The target is small ribosomal subunit protein bS6 from Nitrospinaceae.

Target sequence: MRSYQSVLILKPDLDEGNVDQAVEKITALIQKHSGEVLRLEKWGKKRLAYKVKKNKFGYYLNIYHTCGAGEIPALEKEYKLMDVLIKFLVIVLDEKELERAMSRGTESGEEGEESKASDGEGEKEAKKEPVPAAS

Starting binder sequence: GEEEEEEENYTPEQRRELRRLRRKARRAFRRLERLMKRGEEDEELDREYMKAMTEYDTVKAEFEAQ

All structures here are computed models of the binder with its target, and all binding outcomes are predictions, not measurements.

## Mutant 1

R30F, L32F and E41D alter the starting binder, the first incumbent. L32 in helix 1 rests against target W43, while R30 and loop residue E41 have no lasting contacts. The predicted annotation is affinity-reducing. The mutant cannot be placed reliably, so the loss cannot be traced to one edit.

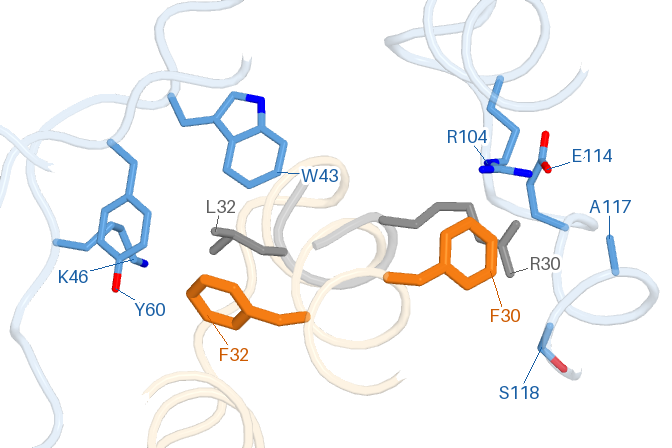
R30F and L32F near target W43, K46, Y60 and R104, with old side chains gray, new ones orange and target residues blue. Only one of the repeated predictions is pictured each time, with dashes for its possible hydrogen bonds; some don't hold up in repeat predictions, and the text doesn't count them.

## Mutant 2

F29G, M53F and T54Y span both helices. F29 touches target V7, M53 lies against target I9, K87, F88 and L89, and T54 hydrogen-bonds to target Y50. After these edits, the binder is expected to bind more loosely. No dependable pose emerges. Removing one ring while crowding in two others may spoil the fit.

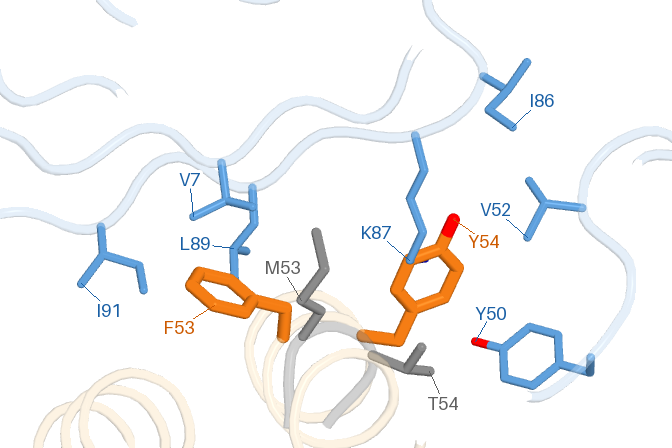
T54Y and M53F, overlaid on the incumbent's pose, near target Y50, K87 and L89.

## Mutant 3

R30A, L32D and M53I replace an unengaged arginine, the leucine on target W43 and the methionine on target I9 and K87–L89. With these in place, the binder is predicted to bind far more loosely. Its position is uncertain. Aspartate is a poor partner for a tryptophan face, and branched isoleucine may lack methionine's reach, but neither effect is isolated.

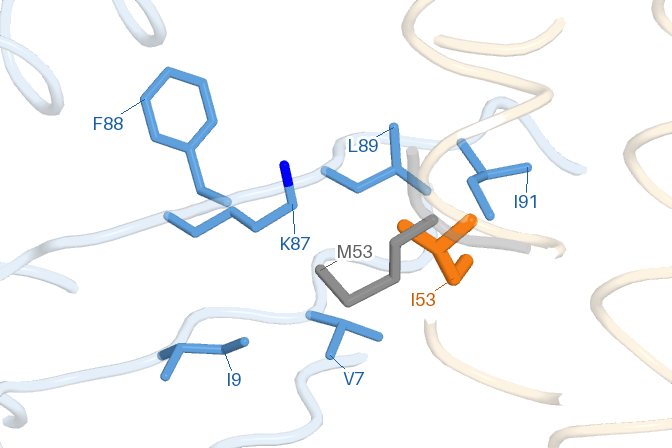
M53I, overlaid on the incumbent's pose, near target I9, K87, F88 and L89.

## Mutant 4

D46L, T54L and K60I put hydrophobic side chains into helix 2. D46 grazes target K46, R47 and A49, T54 hydrogen-bonds to target Y50, and K60 has no stable partner. The edits greatly weaken predicted binding, and no credible pose results. Losing a hydroxyl bond and an acid beside basic target residues could both contribute.

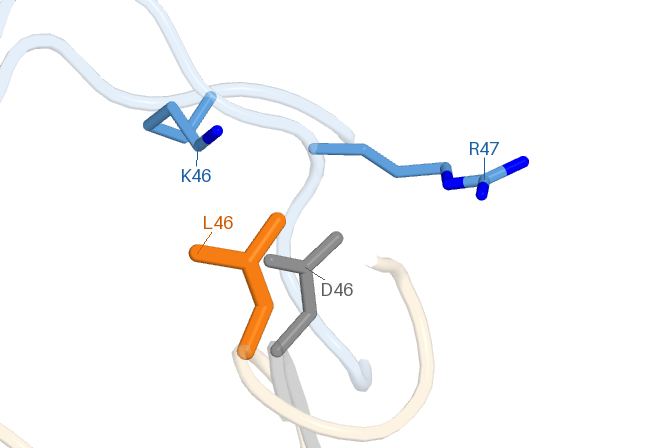
D46L, overlaid on the incumbent's pose, near target K46 and R47.

## Mutant 5

R26I and D46W change one residue per helix. R26 lies against target L93 and forms a salt bridge with target E97, while D46 skims target K46, R47 and A49. The predicted annotation is strongly affinity-reducing. The model finds no reliable placement. As in mutant 4, a hydrophobic residue replaces D46, which suggests, without proving, that this position prefers an acid.

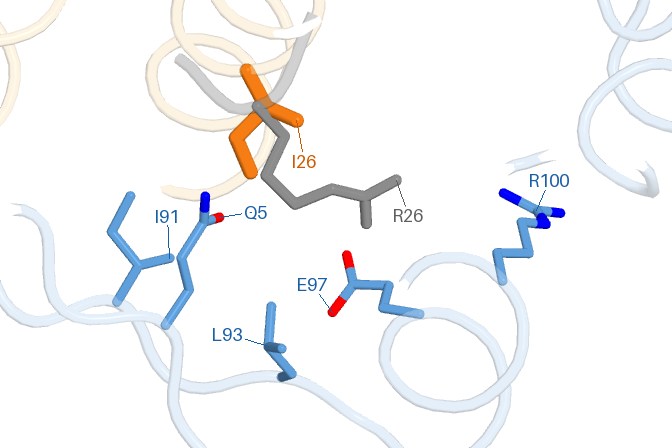
R26I, overlaid on the incumbent's pose, near target I91, L93 and E97.

## Mutant 6

E33L and Y56F each remove a polar group. E33 touches target W43 and pairs with target R104, though it sits near the like-charged target E41. Y56 leans on target L89. After these edits, the binder is predicted to bind more loosely. The pose is unresolved. The missing salt bridge may outweigh any relief of repulsion, although the lost tyrosine hydroxyl could also matter.

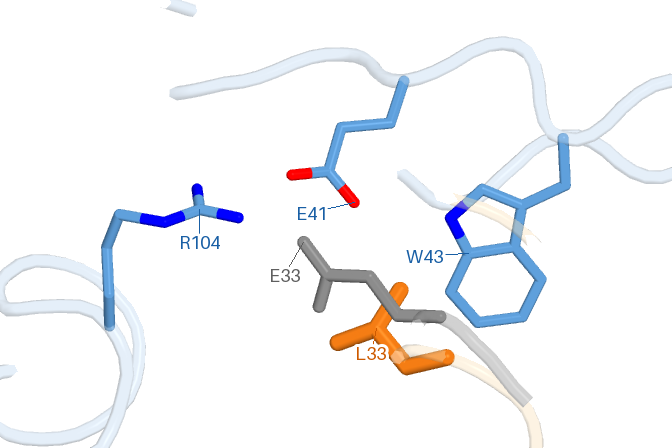
E33L, overlaid on the incumbent's pose, near target E41, W43 and R104.

## Mutant 7

R47K exchanges basic residues in helix 2, where the arginine rests on target A49. With it, the binder is expected to bind about as before, and the incumbent stays. The lysine keeps that contact, probably because either aliphatic stem can cover an alanine. Elsewhere, binder K37 gains a hydrogen bond to the backbone of target R104, and binder Y49 reaches target K46.

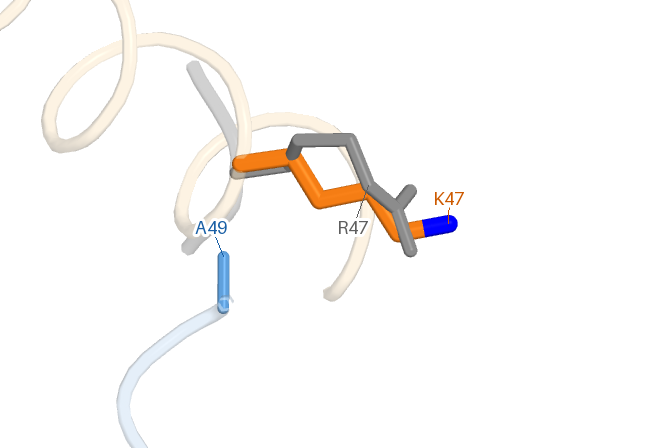
R47K beside target A49.

## Mutant 8

R26H, F29D and R34Y all fall in helix 1. R26 contacts target L93 and E97, F29 covers target V7, and R34 only brushes target E114. The edits weaken predicted binding, leaving no trustworthy pose. A carboxylate facing valine is a plausible cause, consistent with the loss when F29G was among the edits.

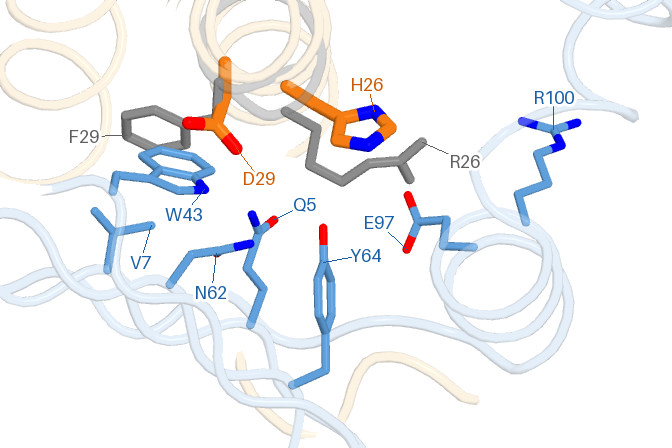
F29D and R26H, overlaid on the incumbent's pose, near target V7, W43 and E97.

## Mutant 9

R22V, R26D and L32F also fall in helix 1. R22 lies on target I91 and V92, R26 on target L93 and E97, and L32 on target W43. The predicted annotation is roughly affinity-neutral, and the incumbent stays. The binder docks differently, with V22 and D26 disengaged and F32 against target Y50. The result therefore says little about these edits in the original pose.

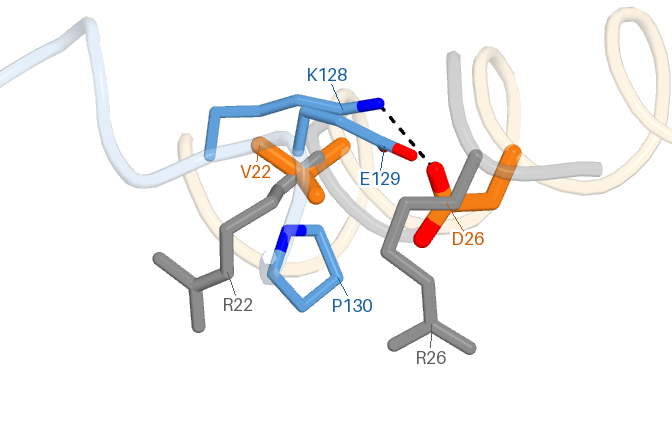
R26D and R22V, with the old binder overlaid on the new pose, near target K128, E129 and P130.

## Mutant 10

M50R replaces a helix 2 methionine nestled among target L48, A49, Y50 and K87. After M50R, the binder is expected to bind more loosely. No pose is well supported. This lone edit suggests that a largely nonpolar site bordered by lysine resists a positive charge.

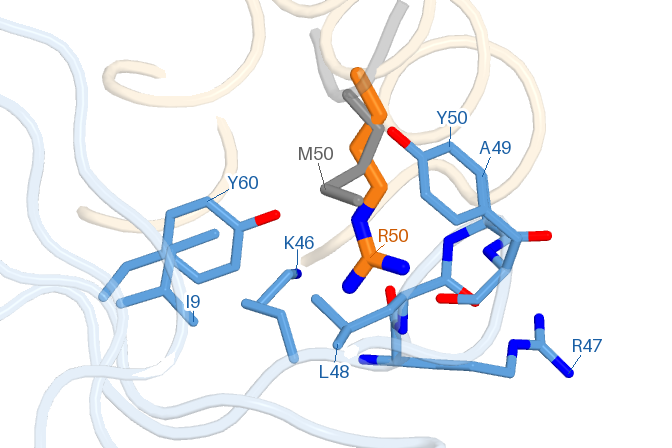
M50R, overlaid on the incumbent's pose, near target L48, A49 and Y50.

## Mutant 11

M36F, Y49F and K51E involve both helices. M36 touches target W43 and K46, Y49 touches target Y60, and K51 has no regular partner. With these in place, the binder is predicted to bind more tightly, and the mutant becomes the incumbent.

The pose shifts. F36 lies on target W43, F49 meets target V7, and E51 makes a hydrogen bond involving backbone atoms with target Y50. Binder F29 and E33 gain target N62, and binder R26 gains target I91, while binder R22 leaves target I91 and V92. Better nonpolar packing on the target's strands may explain the gain, but the edits cannot be credited separately.

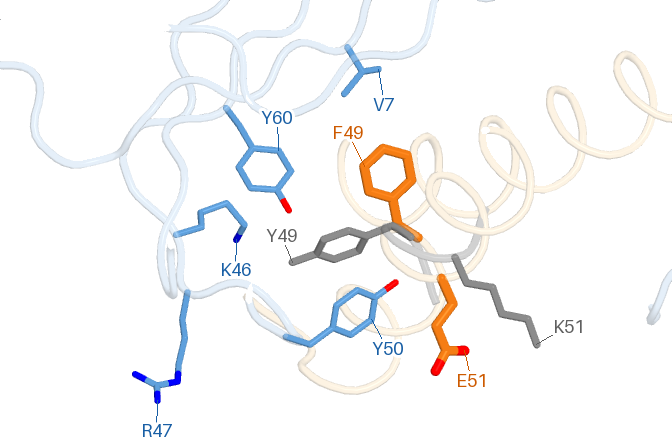
Y49F and K51E near target V7, Y50 and Y60.

## Mutant 12

F29Y adds a hydroxyl to a ring that now contacts target Q5, V7, W43 and N62. The edit weakens predicted binding. In a shifted pose, Y29 trades target Q5 for target Y60, and binder E33 loses its hydrogen bond to target N62. New contacts with target K46 and A49 evidently do not compensate. The site probably fits phenylalanine closely, with little room for a polar tip.

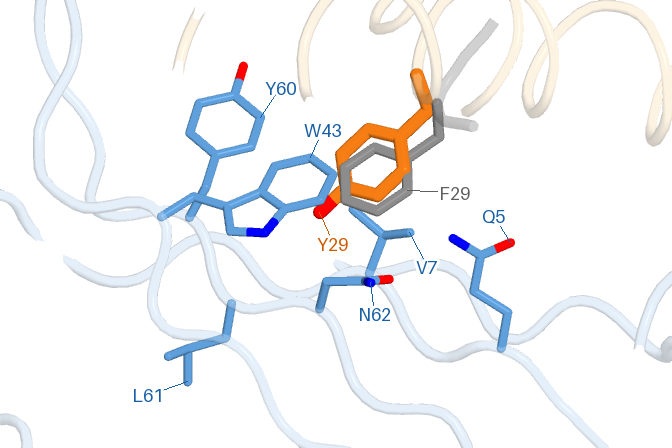
F29Y among target Q5, V7, W43, Y60 and N62.

## Mutant 13

E6Q alters a loop residue with no persistent contact, and K60E reverses a charge now paired with target E76. The predicted annotation is approximately affinity-neutral, so neither edit is kept. Q6 stays free, E60 pairs with target K80, and binder T54 loses a hydrogen bond to target K87. With both charges available on the target, one salt bridge apparently substitutes for another.

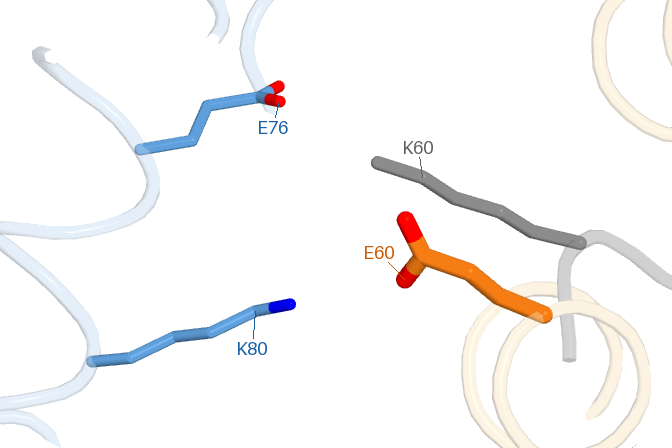
K60E near target E76 and K80.

## Mutant 14

E6D shortens the same unengaged loop residue. After E6D, the binder is predicted to bind much as before, and the incumbent stands. D6 also finds no lasting partner, presumably leaving the interface indifferent to its length.

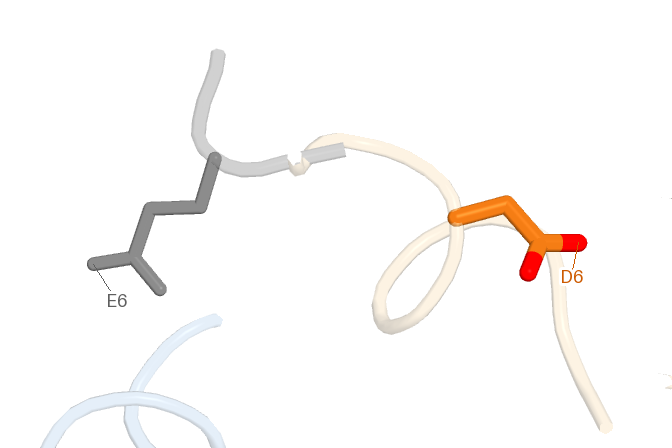
E6D, with the old binder overlaid on the new pose and no target residue near enough to draw.

## Mutant 15

F29M, R47F and F49K replace three contacting residues. F29 touches target Q5, V7, W43 and N62, R47 rests on target A49 and hydrogen-bonds to its backbone, and F49 touches target V7. With these edits, the binder is expected to bind more loosely. Its placement is doubtful. Removing both rings from target V7 may be responsible, as may losing the arginine's hydrogen bond.

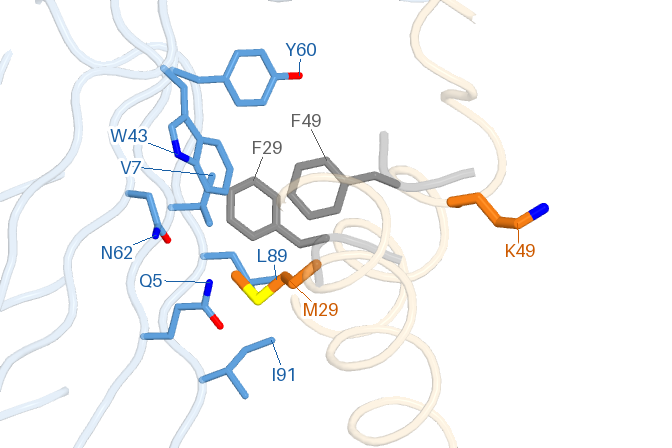
F29M and F49K near target V7, W43 and Y60.

## Mutant 16

R26E, R30K and D46E exchange charged residues. R26 touches target I91 and L93 and pairs with target E97, R30 sits near the like-charged target R100 and R104, and D46 grazes target K46 and A49. The edits have little effect on predicted binding and are not kept.

In a shifted pose, E26 retains target I91, K30 takes over the bridge to target E97, and E46 remains peripheral. Binder R22 and F36 gain contacts while binder F29 and F49 lose some. These changes seem to cancel, and the partner for target E97 apparently need not be at position 26.

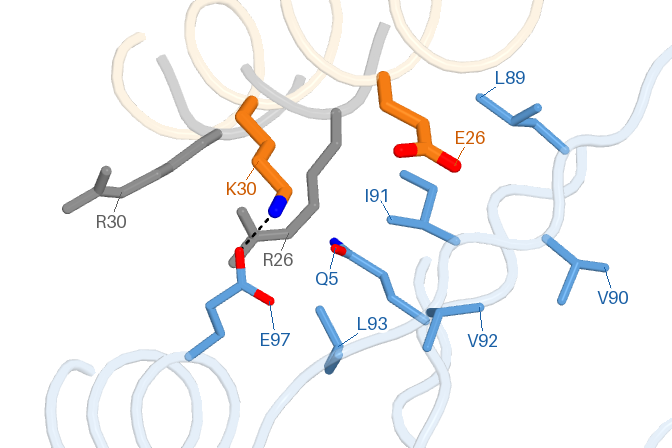
R26E and R30K near target I91, L93 and E97.

## Mutant 17

R22K and K37R swap basic residues in helix 1. R22 scarcely reaches target V90, while K37 pairs with target E41 near the like-charged target R39. The predicted annotation is affinity-enhancing, and this mutant becomes the incumbent.

As the pose shifts, K22 settles on target L89 and hydrogen-bonds to the backbone of target V90. R37 keeps the bridge to target E41 without the close approach to target R39, and binder R30 pairs with target E97. Better-placed charges are a likely reason, though neither edit is tested alone.

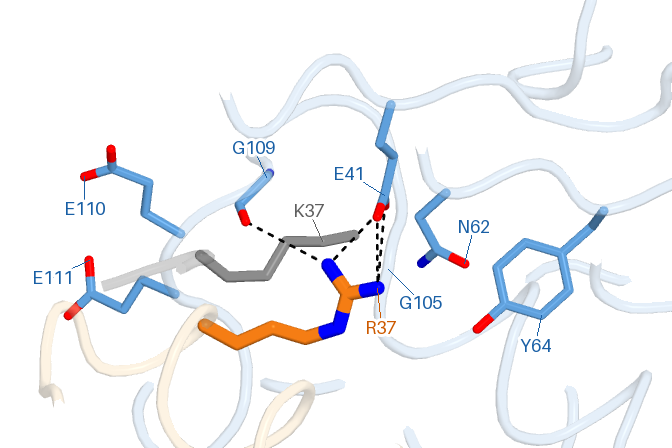
K37R near target E41, N62 and Y64.

## Mutant 18

L32F enlarges a helix 1 residue that now makes only glancing contact with target W43. After L32F, the binder is predicted to bind more tightly, and the edit is kept.

F32 lies against target W43, K46 and Y60, probably filling space that leucine leaves open. The pose shifts, bringing binder K22 to target E76, binder A25 to target L89 and binder F29 to target I91. Binder F29 and E33 lose target N62, and E33 moves away from the like-charged target E41. L32F brings no predicted gain in mutants 1 and 9, so its value appears to depend on the surrounding edits and pose.

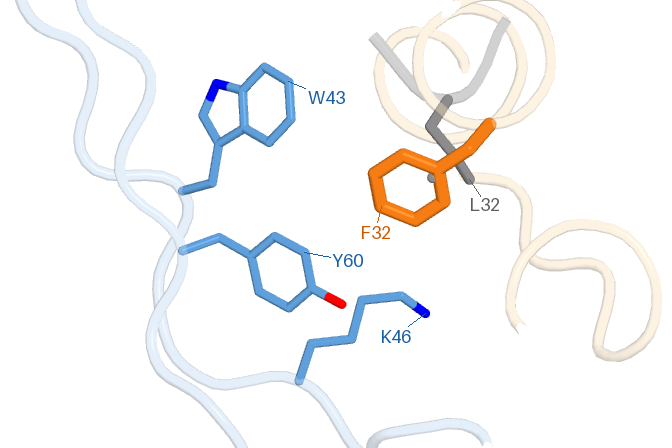
L32F beside target W43, K46 and Y60.

## The resulting design

Mutant 18 is the best design, carrying R22K, L32F, M36F, K37R, Y49F and K51E. It is predicted to bind far better than the start, with a confidently modeled interface.

Final sequence: GEEEEEEENYTPEQRRELRRLKRKARRAFRRFERLFRRGEEDEELDREFMEAMTEYDTVKAEFEAQ

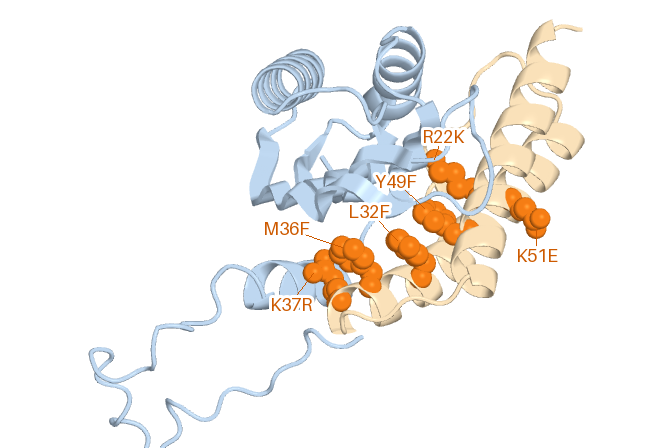
The final complex, with the target pale blue, the binder pale orange and side chains that differ from the start as orange spheres.

## What the target wants

The predictions favor an aromatic face on helix 1, with binder F29, F32 and F36 around target W43 and F29 also covering target V7 and I91. On helix 2, they favor flexible methionines, with binder M50 against target Y50, V52 and K87, and binder M53 against target K87 and L89. Binder T54 supplies hydrogen bonds to target Y50 and K87.

Complementary charges surround this core. Basic binder residues meet target E76 (K22, K60), E97 (R26, R30) and E41 (R37), while acidic ones meet target R104 (E33), K46 (E41, D46) and K87 (D57). Some latitude appears at binder positions 6, 47 and 60, and in which residue pairs with target E97.

The clearest edits to avoid are F29Y and M50R, each of which weakens predicted binding alone. Evidence from combined edits also argues, less firmly, against other replacements of binder F29 or M53, an acid at position 32, and hydrophobic residues in place of binder E33, D46 or T54.